The target is the omega subunit of DNA-directed RNA polymerase from Verrucomicrobiota.

Target sequence: MNSKLLEAALQRVANPELLVNIVSRRVRQLIQGHRPLVQPEPRMDYADIALQEIAEGKLSYELAPVEDEQETPAKVL

The binder is a nanobody, numbered here sequentially along its chain, and it starts as: QVQLVESGGGLVQAGGSLRLSCAASGYTSSIDLMGWFRQAPGKEREGVAAMVSSSGYTLYADSVKGRFTISRDKGKNTVYLQMDSLKPEDTATYYCAAFRLTPYEIRALQWGQGTQVTVSS

In silico complex, binder last:
Amino acid sequence: MNSKLLEAALQRVANPELLVNIVSRRVRQLIQGHRPLVQPEPRMDYADIALQEIAEGKLSYELAPVEDEQETPAKVL
Amino acid sequence: QVQLVESGGGLVQAGGSLRLSCAASGYTSSIDLMGWFRQAPGKEREGVAAMVSSSGYTLYADSVKGRFTISRDKGKNTVYLQMDSLKPEDTATYYCAAFRLTPYEIRALQWGQGTQVTVSS
Repeated sequence: MNSKLLEAALQRVANPELLVNIVSRRVRQLIQGHRPLVQPEPRMDYADIALQEIAEGKLSYELAPVEDEQETPAKVL
Repeated sequence: QVQLVESGGGLVQAGGSLRLSCAASGYTSSIDLMGWFRQAPGKEREGVAAMVSSSGYTLYADSVKGRFTISRDKGKNTVYLQMDSLKPEDTATYYCAAFRLTPYEIRALQWGQGTQVTVSS
């Protein structure tokens, strides 16, 4: 059970609706074969990996960039 | 499956206090996170406070830190929002919502119907 990961991610993103969106986007990337930015344990689901990445500060829309292809909103013009 | 009933809204003067309640019923063991959200006319809904169901861990939006407190009645799956030092900017419809963590997403299980809070200057 991954409530500890949920808590840790919420410490970084204190907005559940925003957290929902970040996790959804990152899970899509991981399913497409993007590299995890943390060391995943064998029992971790895609959502768990995304939560750990958020908790460790590896993902950000408005903070320091993370390496590789992070989830970044495309500019719409 | 999960039902949420909010109560406790009303009209208060700036500087006053209100306490909101959200009673959850049904399959409440599926709830991993409960939160309070608000929406003012013409604005997008925003998160206010949330609590992780298993541990009681709490978090708050920056705009309400130090003024609002989320708490719960463990035995009845009721979550409260104590709102102190209210400002006219806090005027909104307040919703509670319950979420479950799945392997692929954080899923909203239910939203409450909303309760109006109006803060007069």

The site is mostly helical. Target residues L6, L10, P16, L19, V20 and V23 offer a nonpolar surface, with the acidic E7 and E17 alongside, and the site extends to I31 and the stretch from D45 to L51. All the structures here, and every verdict on whether a swap helps binding, hurts it or leaves it alone, are computed rather than measured. Swaps are always in the binder, and each trial is compared with the running best, initially the starting design.

Problem: What do V52F in CDR2 and P103R in CDR3 do together?

Solution: The variant is predicted to bind far more weakly. V52 originally rests against target E7, while P103 touches target D45 and makes a backbone hydrogen bond to A47. Both replacements are bulkier, but the variant cannot be placed reliably on the target, so the cause stays open.

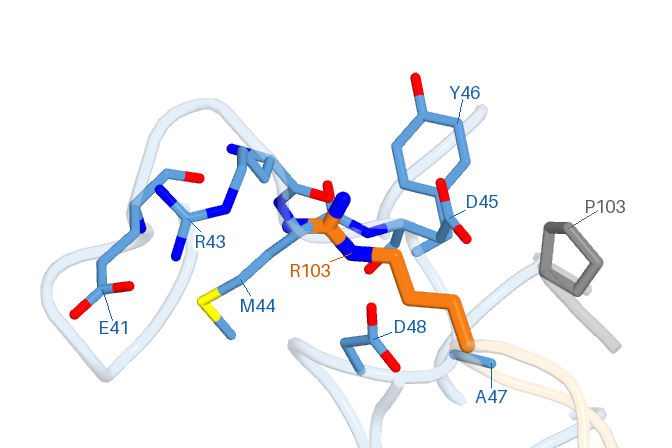
P103R overlaid on the earlier pose, with the old side chain gray, the new one orange, and target residues including D45, Y46 and A47 blue. Each close-up shows one of several predicted models, with close polar atoms joined by dashes; the text follows the consensus of the predictions, so the two can differ.

Problem: What if P103R is paired with R100K, also in CDR3?

Solution: Predicted affinity decreases sharply. Binder R100 has no consistent contact with the target, and lysine keeps its charge. No dependable complex emerges, and although P103R appears in both trials, neither tests it alone.

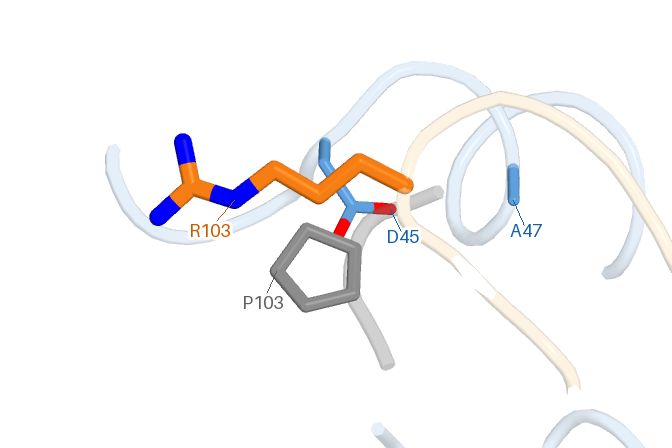
P103R beside target D45 and A47.

Problem: How do the CDR3 swaps I106L and A108R fare?

Solution: This design is predicted to bind more tightly and becomes the running best. L106 keeps isoleucine's contacts with target L19 and V20 and also reaches L6. Where A108 had no lasting contact, the long, positive arginine forms a salt bridge with target E17, and binder framework residue R45 gives up its own bridge to that glutamate. Elsewhere, binder Y57 gains a hydrogen bond to target Q11, and binder F99 settles against target P16. Better nonpolar fit and a better placed charge are both plausible contributors.

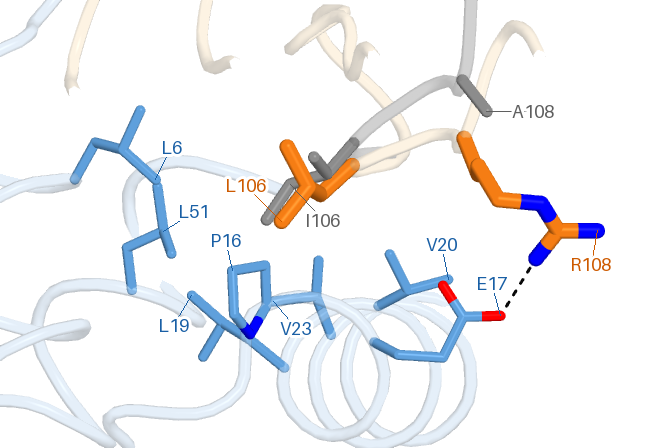
I106L and A108R with target residues including L6, E17, L19 and V20.

Problem: Does L59I in CDR2 make a difference?

Solution: Predicted affinity increases, and the swap is carried forward. Both side chains lie against target L10 and A14, so the contacts alone do not explain the gain. Isoleucine branches closer to the backbone, a shape that may suit this patch.

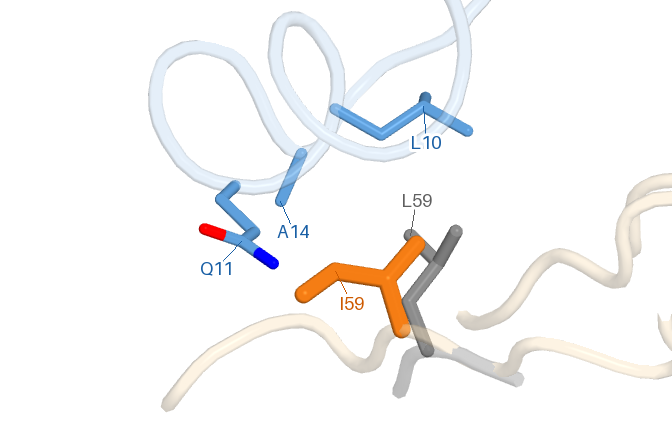
L59I near target L10, Q11 and A14.

Problem: What happens when I59L is combined with P103R?

Solution: The variant is predicted to bind worse. L59 still meets target L10 and A14, and R103 retains proline's contact with target D45 and backbone hydrogen bonds to Y46 and A47. Binder L101 gains target M1, but binder A50 and R108 lose their packing against P16 and E17, respectively. Undoing the previous swap is a likely cost.

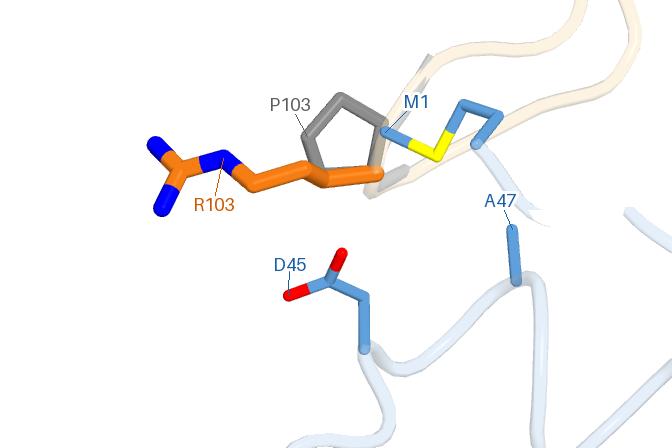
P103R with target M1, D45 and A47.

Problem: What does P103R do by itself?

Solution: Predicted affinity is about unchanged, and the running best keeps proline. Arginine holds the contact with target D45 and the backbone bond to A47, though not the one to Y46, and forms no salt bridge. This points to I59L as the liability in the preceding trial. It also casts suspicion on V52F and R100K, although those were tried in a different background.

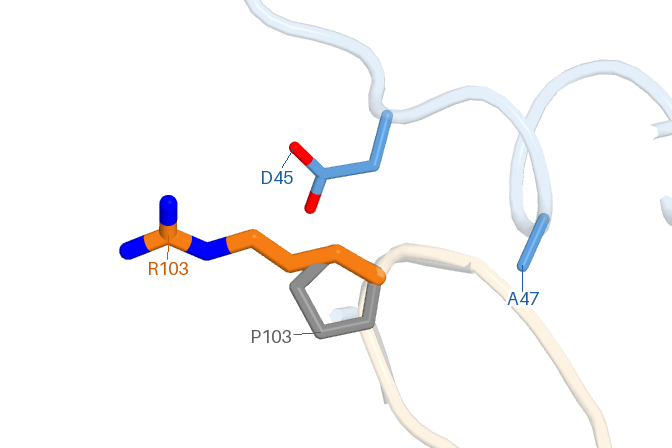
P103R next to target D45 and A47.

Problem: What comes of F99T and L106S in CDR3?

Solution: The pair is predicted to bind far worse. F99 covers target P16 and V20, and L106 covers L19 and V20. The variant has no trustworthy pose, but small hydroxyl-bearing side chains would probably leave this nonpolar surface poorly buried.

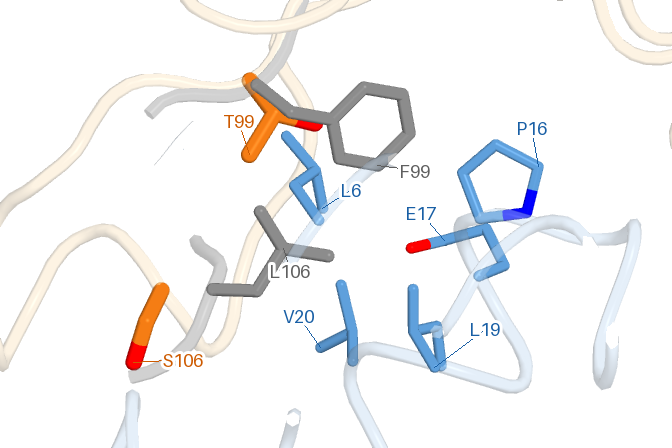
F99T and L106S overlaid on the earlier pose, near target P16, L19 and V20.

Problem: How about I59V in CDR2 with F99Y in CDR3?

Solution: The design is predicted to bind better, and both swaps join the running best. Y99 keeps the ring against target P16 and V20, and now also touches E17 and hydrogen bonds to it, as tyrosine's added hydroxyl allows. V59, branched like isoleucine, still contacts target L10 and A14, while binder Y57 loses its hold on Q11. The new hydrogen bond is an appealing explanation, but valine may share the credit.

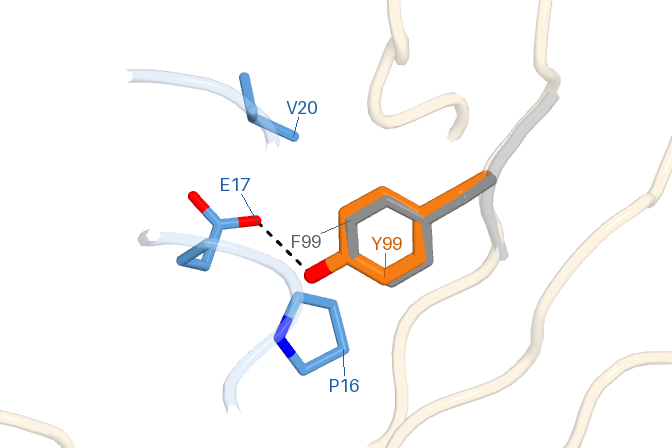
F99Y with target P16, E17 and V20.

Problem: What is the effect of Y99R?

Solution: Predicted affinity decreases steeply, and no reliable pose is found. Arginine might seem a natural partner for target E17, but tyrosine engages that residue while also covering P16 and V20. The aromatic ring probably supplies a fit that a flexible, charged chain cannot.

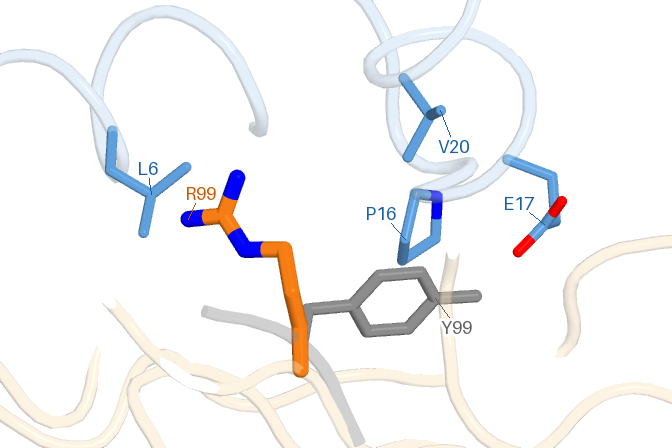
Y99R overlaid on the earlier pose, with target L6, P16, E17 and V20.

Problem: Where do A50R in CDR2 and L106I in CDR3 lead?

Solution: The variant is predicted to bind much more weakly, and its placement is uncertain. In the running best, the small A50 sits against target P16, and L106 against L19 and V20. Isoleucine made those same contacts in the starting design, so crowding by R50 is the likelier cause, though it is not tested alone.

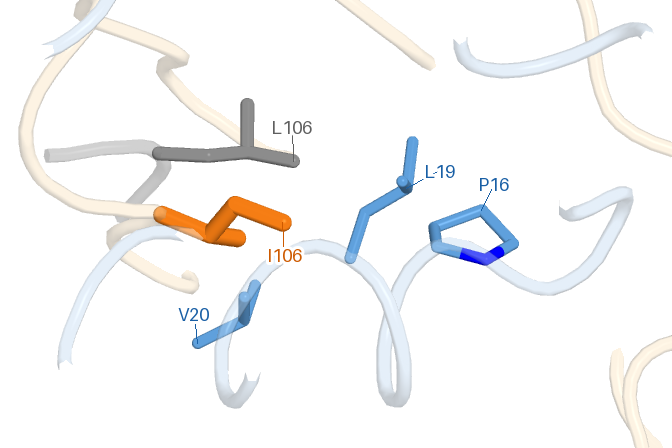
L106I overlaid on the earlier pose, beside target P16, L19 and V20.

Problem: What do P103Q and L106F bring to CDR3?

Solution: Predicted affinity decreases. Q103 preserves proline's contacts, including the backbone bonds. F106 adds target L6 and V23 to L19 and V20, while binder Y104 loses target Y46. The larger ring may nudge the loop out of its preferred fit, even as it touches more of the target.

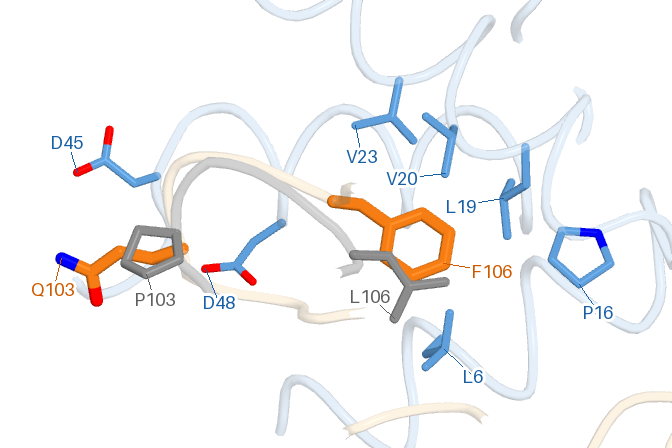
P103Q and L106F with target residues including L6, L19, V20, V23 and D45.

Problem: How does the design respond to L33Y in CDR1?

Solution: It is predicted to bind far worse. L33 nestles against target L10 and P16. Tyrosine keeps both and reaches L6, but binder A50 loses contact with P16. A bigger ring with a polar tip may be hard to accommodate in this nonpolar spot, though the contacts hardly account for so large a drop.

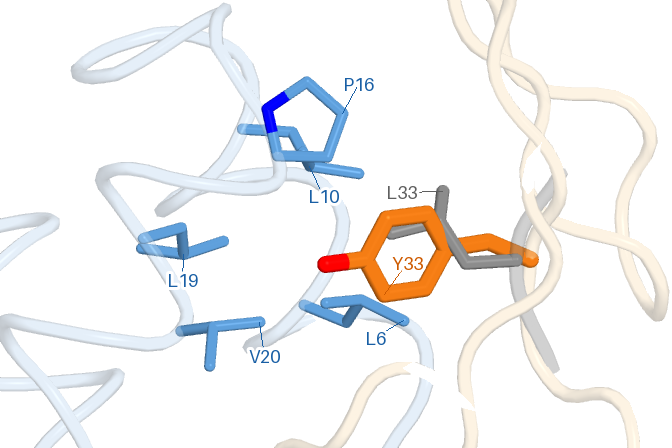
L33Y among target L6, L10, P16, L19 and V20.

Problem: Does V52I in CDR2 change anything?

Solution: The variant is predicted to bind about as well, and valine stays. Isoleucine keeps target L6 and E7 and adds L10. There seems to be room for an extra methyl group, but little reward for it.

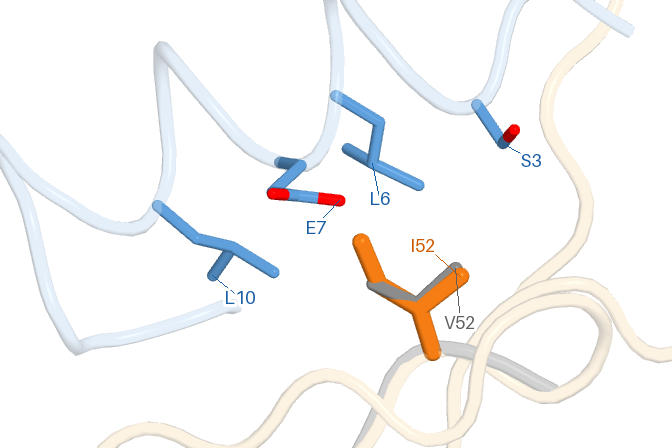
V52I near target S3, L6, E7 and L10.

Problem: What follows from L101N and Y104K in CDR3?

Solution: Predicted affinity decreases greatly. L101 normally lies against target M1 and L51, and Y104 against target I31 and Y46. There is no credible pose to inspect, but an amide and a charged amine are presumably poor substitutes on these largely hydrophobic patches.

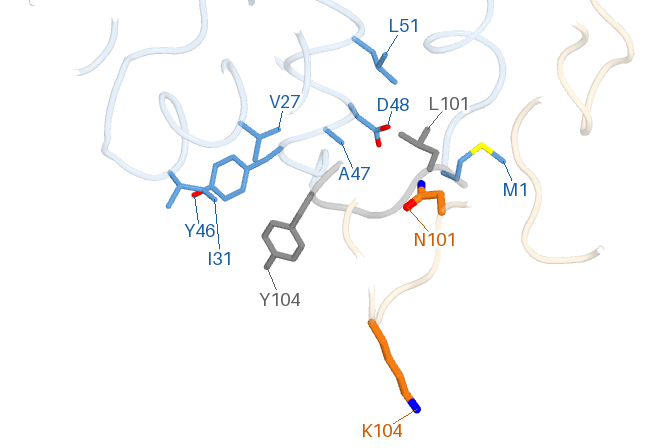
L101N and Y104K overlaid on the earlier pose, with target residues including M1, I31, Y46 and L51.

Problem: And what about P103D with Y104T in the same loop?

Solution: Predicted affinity holds roughly level, and neither swap is kept. D103 maintains the backbone bonds to target Y46 and A47, despite lying near the like-charged D45. T104 gives up tyrosine's packing with target I31 and Y46 and only grazes V23, V27 and A47. Unless the swaps offset each other, neither original side chain is essential, which suggests that the previous loss came from changing L101 or introducing lysine.

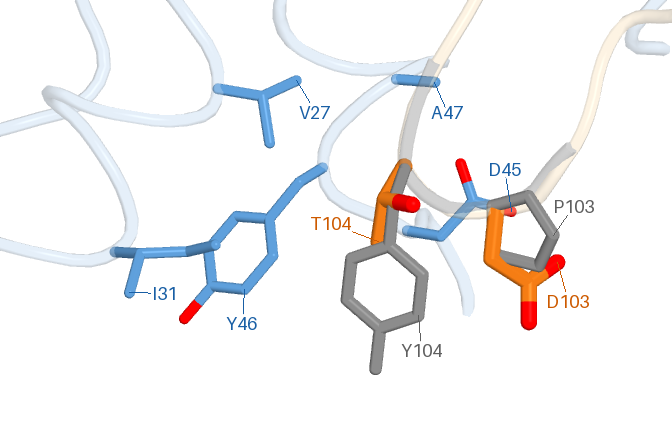
P103D and Y104T with target V27, I31, D45, Y46 and A47.

Problem: How do E105I and R108Y in CDR3 play out?

Solution: The design is predicted to bind far more weakly, with no well-defined complex. Binder E105 only brushes target V23 and A47, whereas R108 makes the salt bridge to E17. Tyrosine cannot supply that charge pairing, a plausible cost, but E105I could matter too.

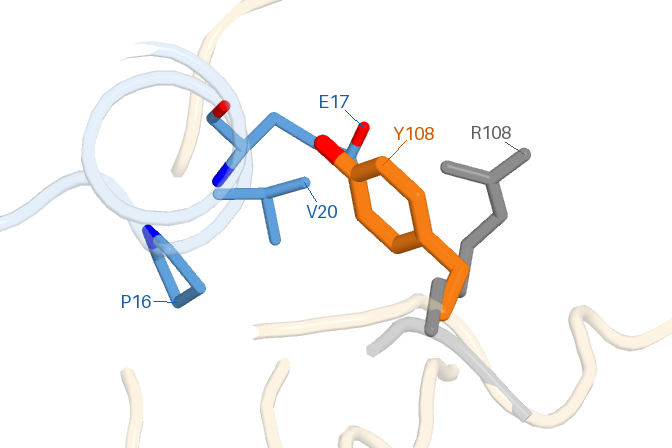
R108Y overlaid on the earlier pose, near target P16, E17 and V20.

Problem: What happens with A50G in CDR2 and R108K in CDR3?

Solution: This pair is predicted to bind worse. Lysine preserves the salt bridge to target E17, but glycine loses alanine's contact with P16. In the binder framework, F37 also parts from P16, and W111 from E17. Packing in this region seems to loosen, and either swap could be responsible.

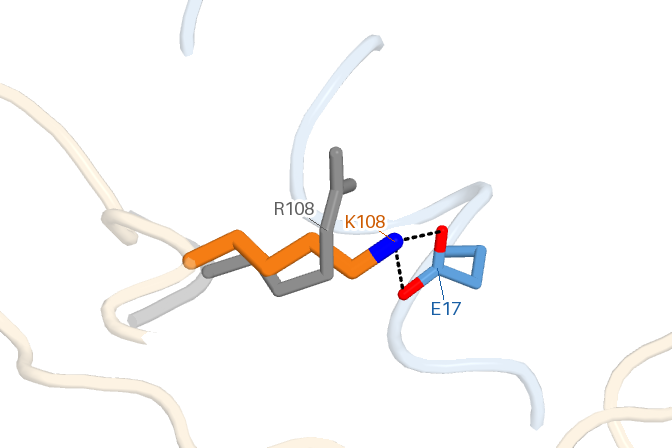
R108K beside target E17.

Problem: What is the result of S55K in CDR2 plus L106W in CDR3?

Solution: Predicted affinity decreases. Position 55 trades its hydrogen bond to target E7 for one to S3. Tryptophan spreads beyond target L19 and V20 to M1, L6, V23, A47 and L51, with a backbone hydrogen bond to S24. Meanwhile binder V52, L101 and P103 lose target E7, L51 and D45, respectively. The big ring may win its contacts at its neighbours' expense, although the lysine could also hurt.

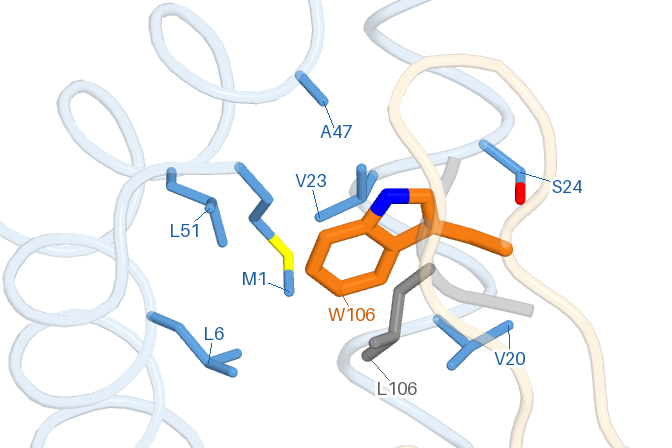
L106W among target M1, L6, V20, V23, S24, A47 and L51.

Problem: How do D32K in CDR1 and V59L in CDR2 fare?

Solution: The variant is predicted to bind much worse, and the nanobody shifts on the target. D32 only skims target M1 and L6, whereas K32 lies against P16. Position 59 leaves target L10 and A14 for a glancing contact with M1, and binder A50 and V52 lose P16 and L6, respectively. Earlier designs carried L59 in the usual pose, so the charge reversal is the more likely trigger.

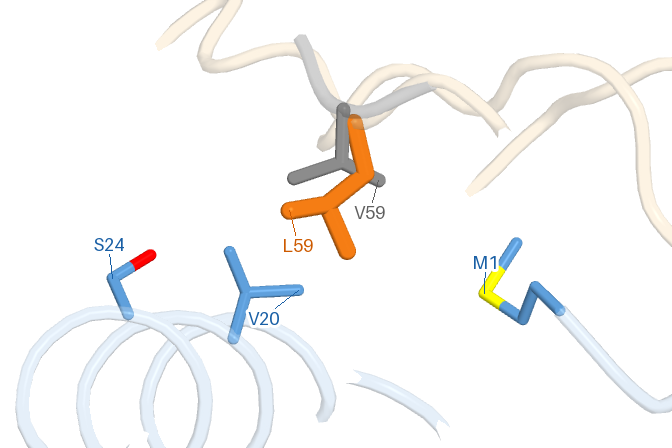
V59L with the earlier binder overlaid on the variant's pose, near target M1, V20 and S24.

The best design overall carries L59V, F99Y, I106L and A108R. It is predicted to bind far more tightly than the start, and its interface is modelled with confidence.

Final sequence: QVQLVESGGGLVQAGGSLRLSCAASGYTSSIDLMGWFRQAPGKEREGVAAMVSSSGYTVYADSVKGRFTISRDKGKNTVYLQMDSLKPEDTATYYCAAYRLTPYELRRLQWGQGTQVTVSS

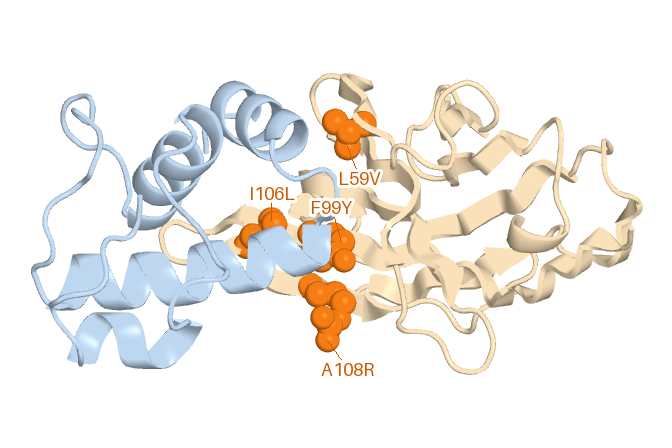
The final complex, with the target pale blue, the binder pale orange and the side chains that differ from the start as orange spheres.

What does this target want from a binder? The predictions favor closely fitted nonpolar cover over target L10, P16, L19 and V20, together with polar partners for E17. On the binder, that means leucine at 33 and 106, a small alanine at 50, and valine or isoleucine at 59. Tyrosine at 99 serves both needs, with its ring on the nonpolar surface and a hydrogen bond to E17. Arginine at 108 supplies the salt bridge, while framework F37 and W111 pack against the same glutamate.

Around this core, the predictions favor keeping a hydrophobic L101, a modest aliphatic side chain at 52, and S55 with its bond to target E7, though the evidence for 101 and 55 comes from paired swaps. Position 103 hydrogen bonds through its backbone and can accept quite different side chains, and 104 can take threonine, at least alongside D103.

The changes to avoid, by these predictions, are extra bulk at 33, 50 or 106, small polar residues in place of the packing at 99 and 106, arginine at 99, lysine at 32 and loss of the charge at 108. Several of these were only tried in pairs, so the blame is tentative. Across the site, fit appears to matter more than reach, since the larger rings at 33 and 106 touch more of the target in designs that are predicted to bind more weakly.